# Nanobody substitutions against a Sphingomonas GFA family protein

Proline is the signature residue of this site on a GFA family protein from Sphingomonas, recurring at alternate positions along one loop. The binder is a 117-residue nanobody (VHH). Structures and outcomes alike are computed: a prediction, not an assay, settles each comparison.

Target sequence: MSVRPTNIELPGPSPAVVACHCIACQRRSGSPFGVLAYYPEDLLTVAGEGKRFERATDEGNRFETVFCPECGSTVYGRTAKHPSMIGVAVGAIADPAFPAPVRSVWEESMHHWVTLPREVQHFAKGRV

Starting nanobody: QLQLVESGGGLVQAGGSLRLSCTASGSAYLMGWFRQGPGKEREFVASIDVSDGRTYYVDSVKGRFTISRDNAKNTLYLQMNSLKSEDTAVYYCAAVAAYEDVSKAHWGKGTRVTVSS

Structure prediction before any mutation:
């Protein structure tokens, strides 16, 4: 899946893919928006080592990311709000056939030239 | 609540075959098999995307195990051929269902597979 040897073994495509346009996700991804695929934590097997980074979200929750120390890629993130869920960075999966986002959040900081699939649910801020 | 009931485990000689079954009480969009060997962490074995039928396998079982699903019976199968002693484990059926804004994994109680040399 992502960067070896800090790989996560995924059981297949995620049921929940989210595009996030918040400034923190833009900075974390180094791109106009970040895309995470959410999995129940107990489906994932985490192998190898990763380096952890933690921040507060605009809603006051703690958000943790883990990145590969060998290549610098973000592998996954989690929030204290949903501690049983892990968001795997879609860019770290690096599969062009991976499903499209189903939700688009924090669009108030979305780049004006970004276009998403028509079926996506749009949110100005976090999901409500 | 989504419930999963496994069956089909047992004792088998190396090189032999077993077929595991898992019946689900409700809808899921991803179903699969995981296993936990003695003194090991639970590991992914195989899964099937309910929407399009795509299948996924851990490398160690490719070519030996086949996952399939009977939509009418809401039953997941794992055909295990050419069994090896390292396949000895408790095998768990898993299913992922969506609830509002989260997904949840549901697990069966497991069925034991013992491969003797």

Numbering runs sequentially along each chain, with no antibody scheme. Each trial is compared with the parent sequence, the best design up to that point.

## Trial 1: V96->I

The binder bearing V96->I is predicted to engage the target less tightly than the parent sequence does. Binder V96 rests against target P40 and L43. Isoleucine is similarly nonpolar and one carbon larger, but the variant has no reliable placement, so contacts cannot explain the loss in this background. V96 stays.

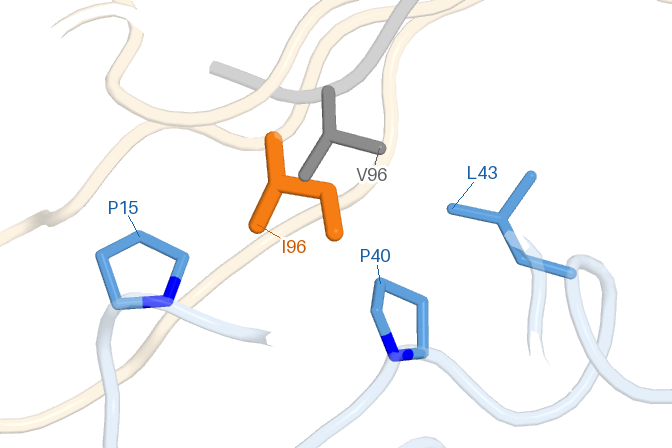
V96->I, with the old side chain in gray, the new one in orange, and target P15, P40 and L43 in blue. In every panel, a dashed line is a polar contact in that particular model; the discussion ignores those that don't recur across predictions.

## Trial 2: Y56->H

On this prediction, Y56->H would make binding much weaker. Binder Y56 lies against G12 and P13 in the target's proline-rich loop, while the histidine variant finds no dependable position. A smaller, more polar ring probably covers this stretch less well. Y56 stays.

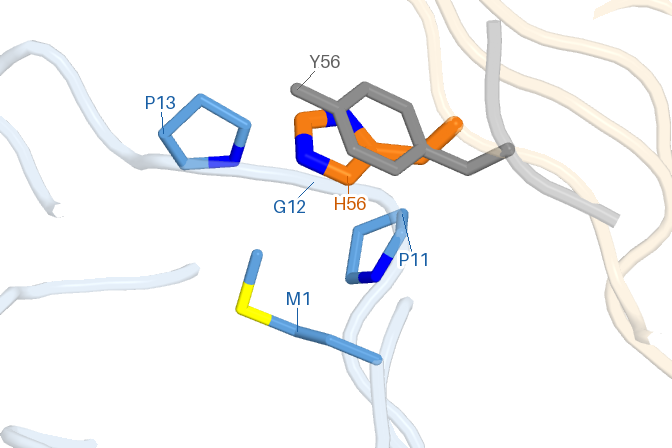
Y56->H beside target M1, P11, G12 and P13.

## Trial 3: S103->F

Following S103->F, this binder is expected to bind the target more strongly. Serine meets only target P40, whereas phenylalanine also reaches P15, A16 and M85. Binder D49 gains contact with target P13 as well. The large ring plausibly buries nonpolar surface that serine leaves open. S103->F is carried forward.

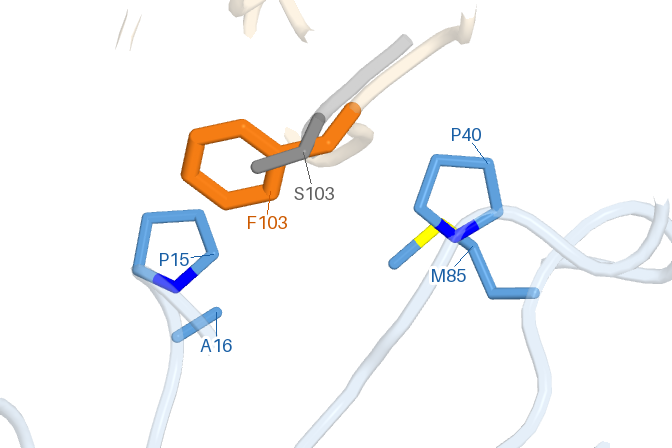
S103->F among target P15, A16, P40 and M85.

## Trial 4: A105->V

The modeled complex suggests that A105->V, versus the parent sequence, greatly loosens binding to the target. The alanine methyl sits against target P40 and L43, and with valine the binder cannot be placed with confidence. There may be little room for branching here. A105 stays.

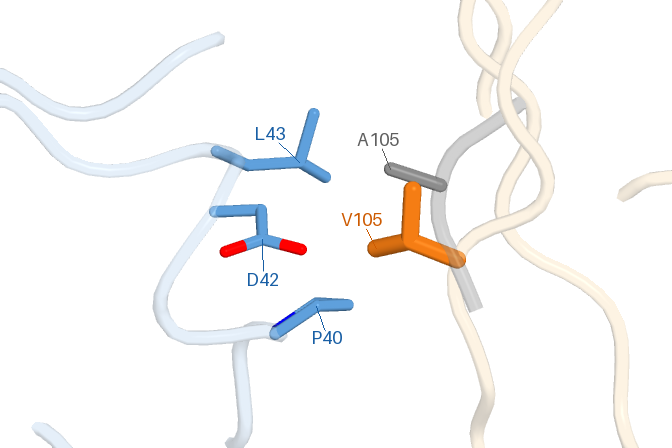
A105->V near target P40, D42 and L43.

## Trial 5: Y99->L + F103->G

In simulations of the complex, the Y99->L + F103->G variant is predicted to bind less favorably than the parent sequence. Neither side chain at binder position 99 holds a steady target contact. Glycine gives up the ring's contacts and only grazes target P40, S84 and M85. Binder V102 moves from target H82 to A16 and Y38, and binder W107 loses its hydrogen bond to target D42. The missing ring is the likelier cause, though this pair cannot establish it. Neither substitution is kept.

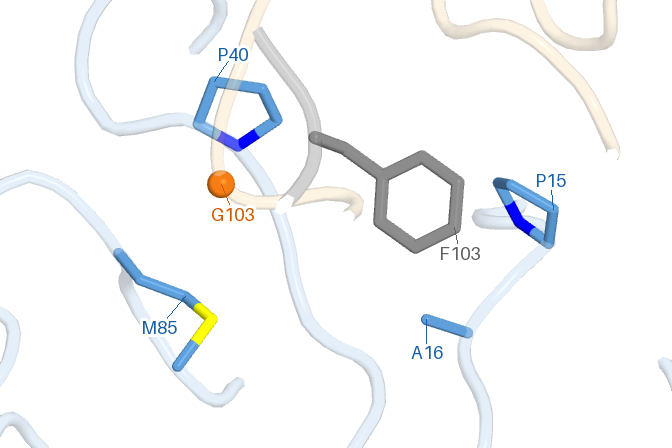
F103->G with target P15, A16, P40 and M85.

## Trial 6: Y29->F + D101->N

Y29->F + D101->N vs. the parent sequence: much weaker predicted binding. In the parent, binder Y29 contacts target P15, and binder D101 contacts target H82. The pair removes a hydroxyl and a negative charge, and no trustworthy complex remains to show which matters. Both substitutions are dropped.

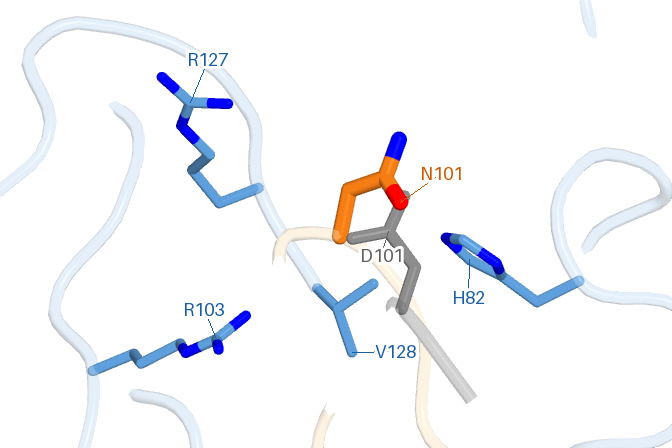
D101->N near target H82, R103, R127 and V128.

## Trial 7: F103->E

The binder bearing F103->E is predicted to engage the target far less tightly than the parent sequence does. Phenylalanine's partners, target P15, A16, P40 and M85, are all nonpolar, and the glutamate variant has no settled position. Burying a carboxylate there probably costs hydration with little in return. F103 stays.

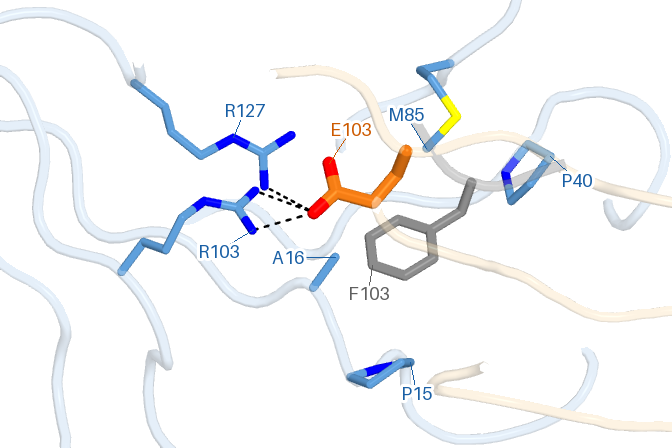
F103->E with target P15, A16, P40, M85, R103 and R127.

## Trial 8: F103->G

On this prediction, F103->G alone would make binding weaker. The ring's contacts give way to a backbone hydrogen bond with target S84, and binder V102 again trades target H82 for A16 and Y38. The new bond apparently cannot repay the lost packing, which could also account for trial 5. F103 stays.

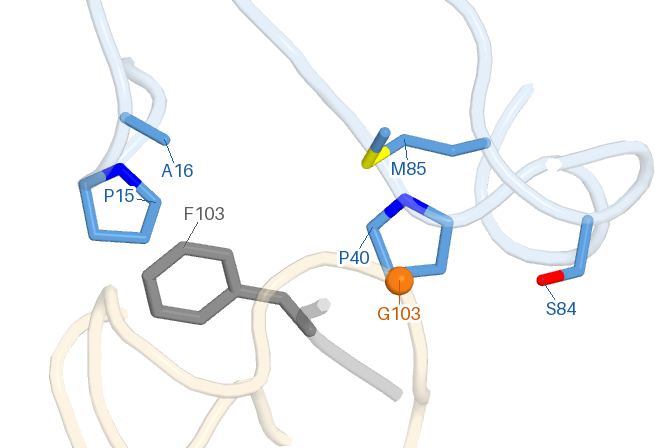
F103->G beside target P15, A16, P40, S84 and M85.

## Trial 9: F103->Y

Following F103->Y, this binder is expected to bind about as strongly as before. Tyrosine meets the same target residues, P15, A16, P40 and M85, suggesting that the ring does the work and the hydroxyl is merely tolerated. The parent sequence keeps F103.

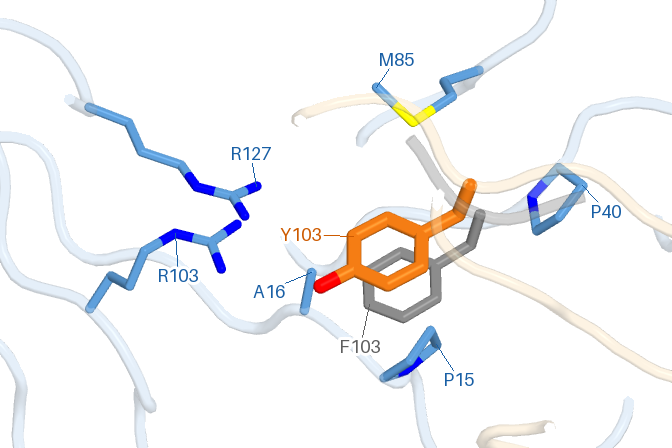
F103->Y among target P15, A16, P40, M85, R103 and R127.

## Trial 10: D49->I

The modeled complex suggests that D49->I tightens binding relative to the parent sequence. Both side chains touch target P13, but a hydrocarbon probably suits the proline ring better than a carboxylate does. Binder Y29 also gains a hydrogen bond to that proline's backbone. D49->I is carried forward.

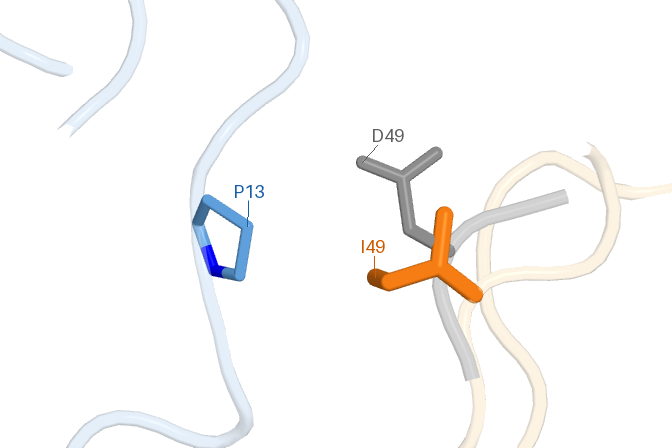
D49->I beside target P13.

## Trial 11: V96->I + A98->G

In simulations, the V96->I + A98->G variant is predicted to bind more favorably than the parent sequence. Binder I96 keeps target P40 and L43 and adds P15. Binder G98 brushes that same proline, where alanine had no steady contact. Binder L30 gains target P11 and G12, and binder Y99 gains target A16. Meanwhile, binder Y29 loses its new hydrogen bond and binder F103 leaves target P15 and A16.

V96->I alone is unfavorable in trial 1, so context matters. Glycine may let the binder loop accommodate isoleucine, but the parent has also acquired F103 and I49, and neither substitution can take sole credit. Both are carried forward.

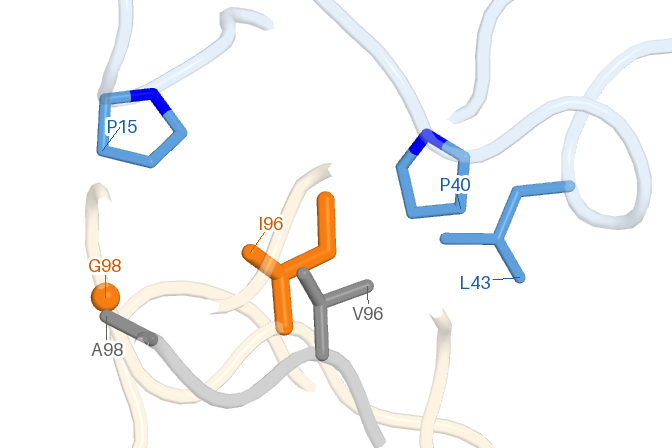
V96->I + A98->G with target P15, P40 and L43.

## Trial 12: L30->Q

L30->Q vs. the parent sequence: weaker predicted binding. Leucine covers target P11 and G12, whereas glutamine forms a hydrogen bond to the P11 backbone. Binder Y29 loses target P13, and binder V102 loses target Y39. Nonpolar coverage seems worth more here than a polar bond. L30 stays.

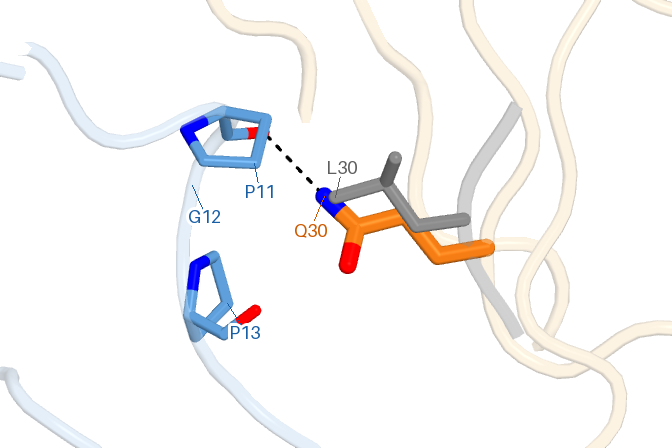
L30->Q along target P11, G12 and P13.

## Trial 13: S47->V

The binder bearing S47->V is predicted to engage the target far less tightly than the parent sequence does. Binder S47 hydrogen-bonds to the backbone of target P11, and the valine variant yields no reliable complex. Valine lacks the hydroxyl and may also crowd the loop. S47 stays.

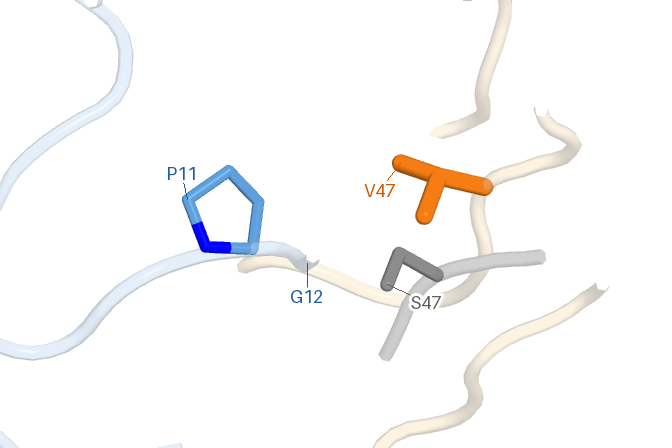
S47->V next to target P11 and G12.

## Trial 14: L30->N + E100->Y

On this prediction, L30->N + E100->Y would make binding much weaker. Asparagine exchanges leucine's contacts with target P11 and G12 for a hydrogen bond to the P13 backbone. Tyrosine leans on target R127 but forfeits glutamate's salt bridges to target R103 and R127.

The binder shifts. Its D101 takes up both arginines and its F103 regains target P15, but its Y29 leaves target P13 and S14 and its Y99 leaves target A16. Lost packing and lost charge pairing may both contribute. Neither substitution is kept.

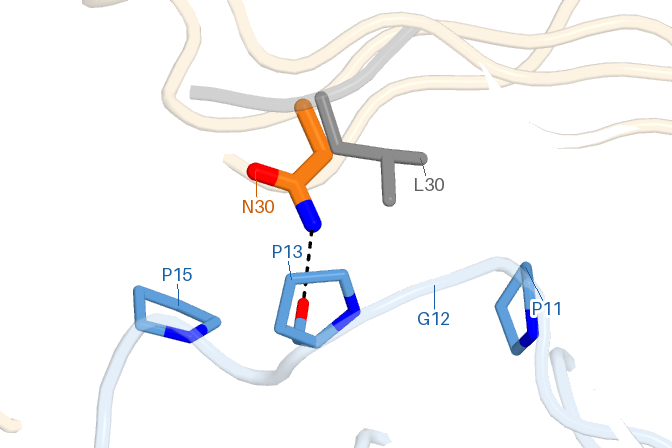
L30->N beside target P11, G12, P13 and P15.

## Trial 15: F103->V + A105->F

Following F103->V + A105->F, this binder is expected to bind much more weakly. Binder F103 now contacts target H82 and M85, and valine retains only M85. Binder F105 adds target D42 to alanine's P40 and L43. Elsewhere, binder L30, F44 and Y99 lose target P11, E9 and A16, respectively. Bulk at position 105 may pry the surfaces apart, consistent with trial 4, although the two effects are not separated. Both substitutions are dropped.

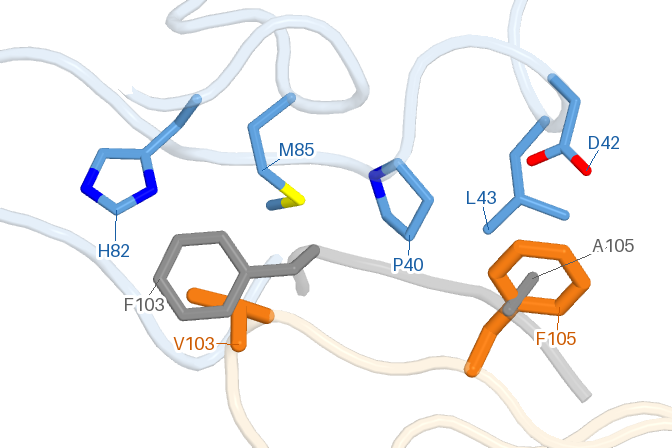
F103->V + A105->F with target P40, D42, L43, H82 and M85.

## Trial 16: Y99->L

The modeled complex suggests that Y99->L leaves binding about level with the parent sequence. Leucine keeps target A16, V102 and R103 but not V18, and the binder's own V102 loses target Y39. A sizable nonpolar side chain appears sufficient at this position. Y99 stays.

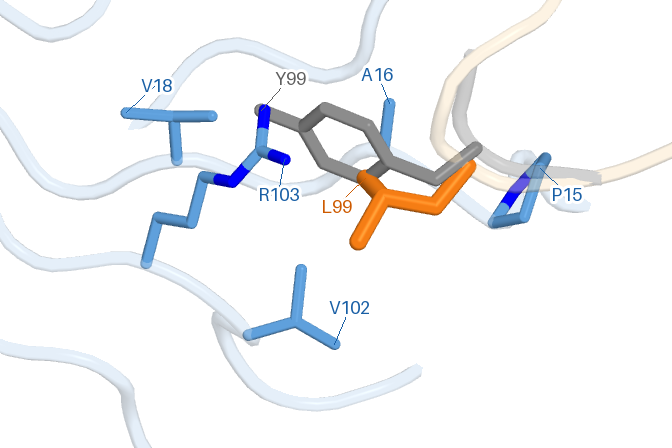
Y99->L among target P15, A16, V18, V102 and R103.

## Trial 17: Y56->H + F103->I

In simulations, the Y56->H + F103->I variant is predicted to bind less favorably than the parent sequence. Binder Y56 spans target M1, G12 and P13, while histidine reaches only G12. Isoleucine keeps target M85 and exchanges H82 for P15, Y38, Y39 and P40. Binder D101 gains a salt bridge to target R127, but binder E100 loses its bridge to target R103, and binder Y99 and V102 also shed contacts. Trial 2 makes histidine a plausible cause without clearing isoleucine. Neither is kept.

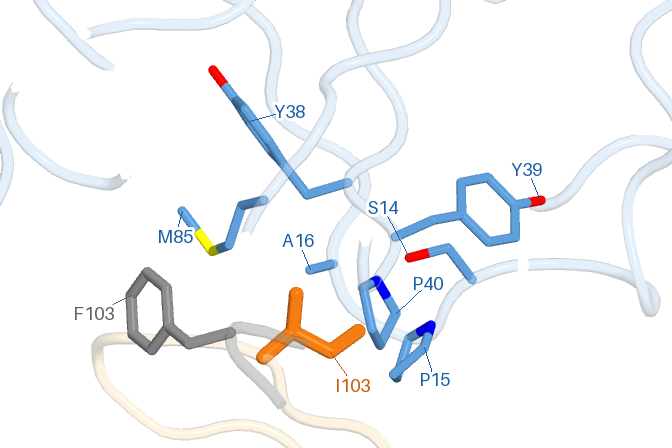
F103->I with target S14, P15, A16, Y38, Y39, P40 and M85.

## Trial 18: Y29->T

Y29->T vs. the parent sequence: weaker predicted binding. Tyrosine stretches along target P13, S14 and P15, while threonine touches only P15. Binder L30 also loses target G12, and binder V102 loses target Y39. Threonine is probably too short to cover the loop. Y29 stays.

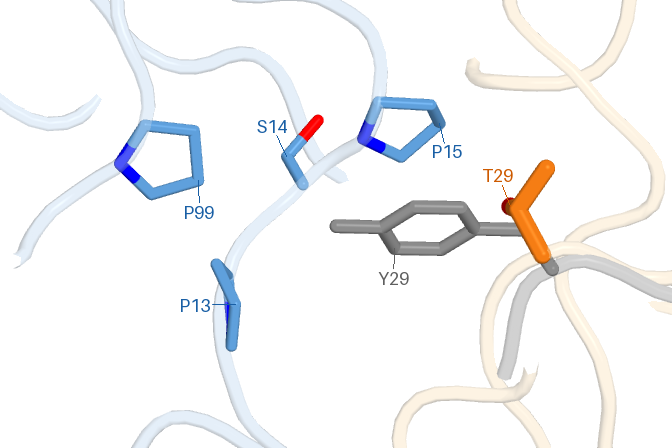
Y29->T near target P13, S14, P15 and P99.

## Final design: D49->I + V96->I + A98->G + S103->F

The best design overall is the variant from trial 11. Its interface is modeled with confidence, and its predicted binding is far stronger than that of the starting nanobody.

Final sequence: QLQLVESGGGLVQAGGSLRLSCTASGSAYLMGWFRQGPGKEREFVASIIVSDGRTYYVDSVKGRFTISRDNAKNTLYLQMNSLKSEDTAVYYCAAIAGYEDVFKAHWGKGTRVTVSS

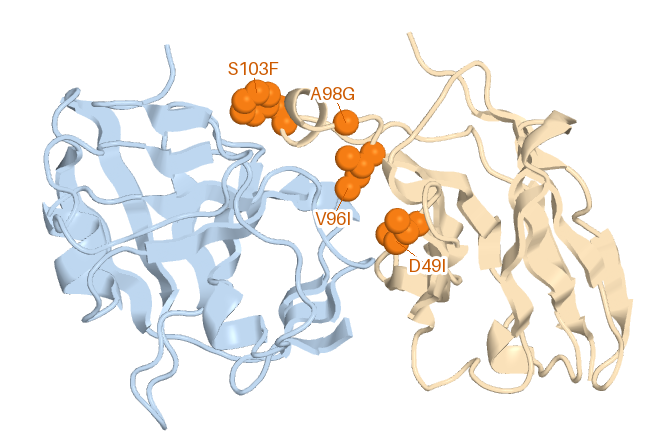
The whole final complex, with the target in pale blue, the binder in pale orange and side chains that differ from the start as orange spheres.

## What this target wants from a binder

The predictions favor broad aromatic and aliphatic coverage of the target loop from P11 to P15, supplied by binder Y29, L30, I49 and Y56, with the small hydroxyl of S47 bonding to the loop's backbone. Against target P40 and L43, they favor a small binder A105, and I96 when accompanied by G98 in the final background. Binder position 103 does best with an aromatic ring near target M85, while position 99 accepts tyrosine or leucine.

The preferred model also pairs binder E100 with target R103 and R127, and binder W107 with target D42, though no trial isolates either. On the binder, the predictions disfavor glutamate or glycine at 103, extra bulk at 105, valine at 47, polar amides at 30, and smaller polar replacements for the tyrosines at 29 and 56.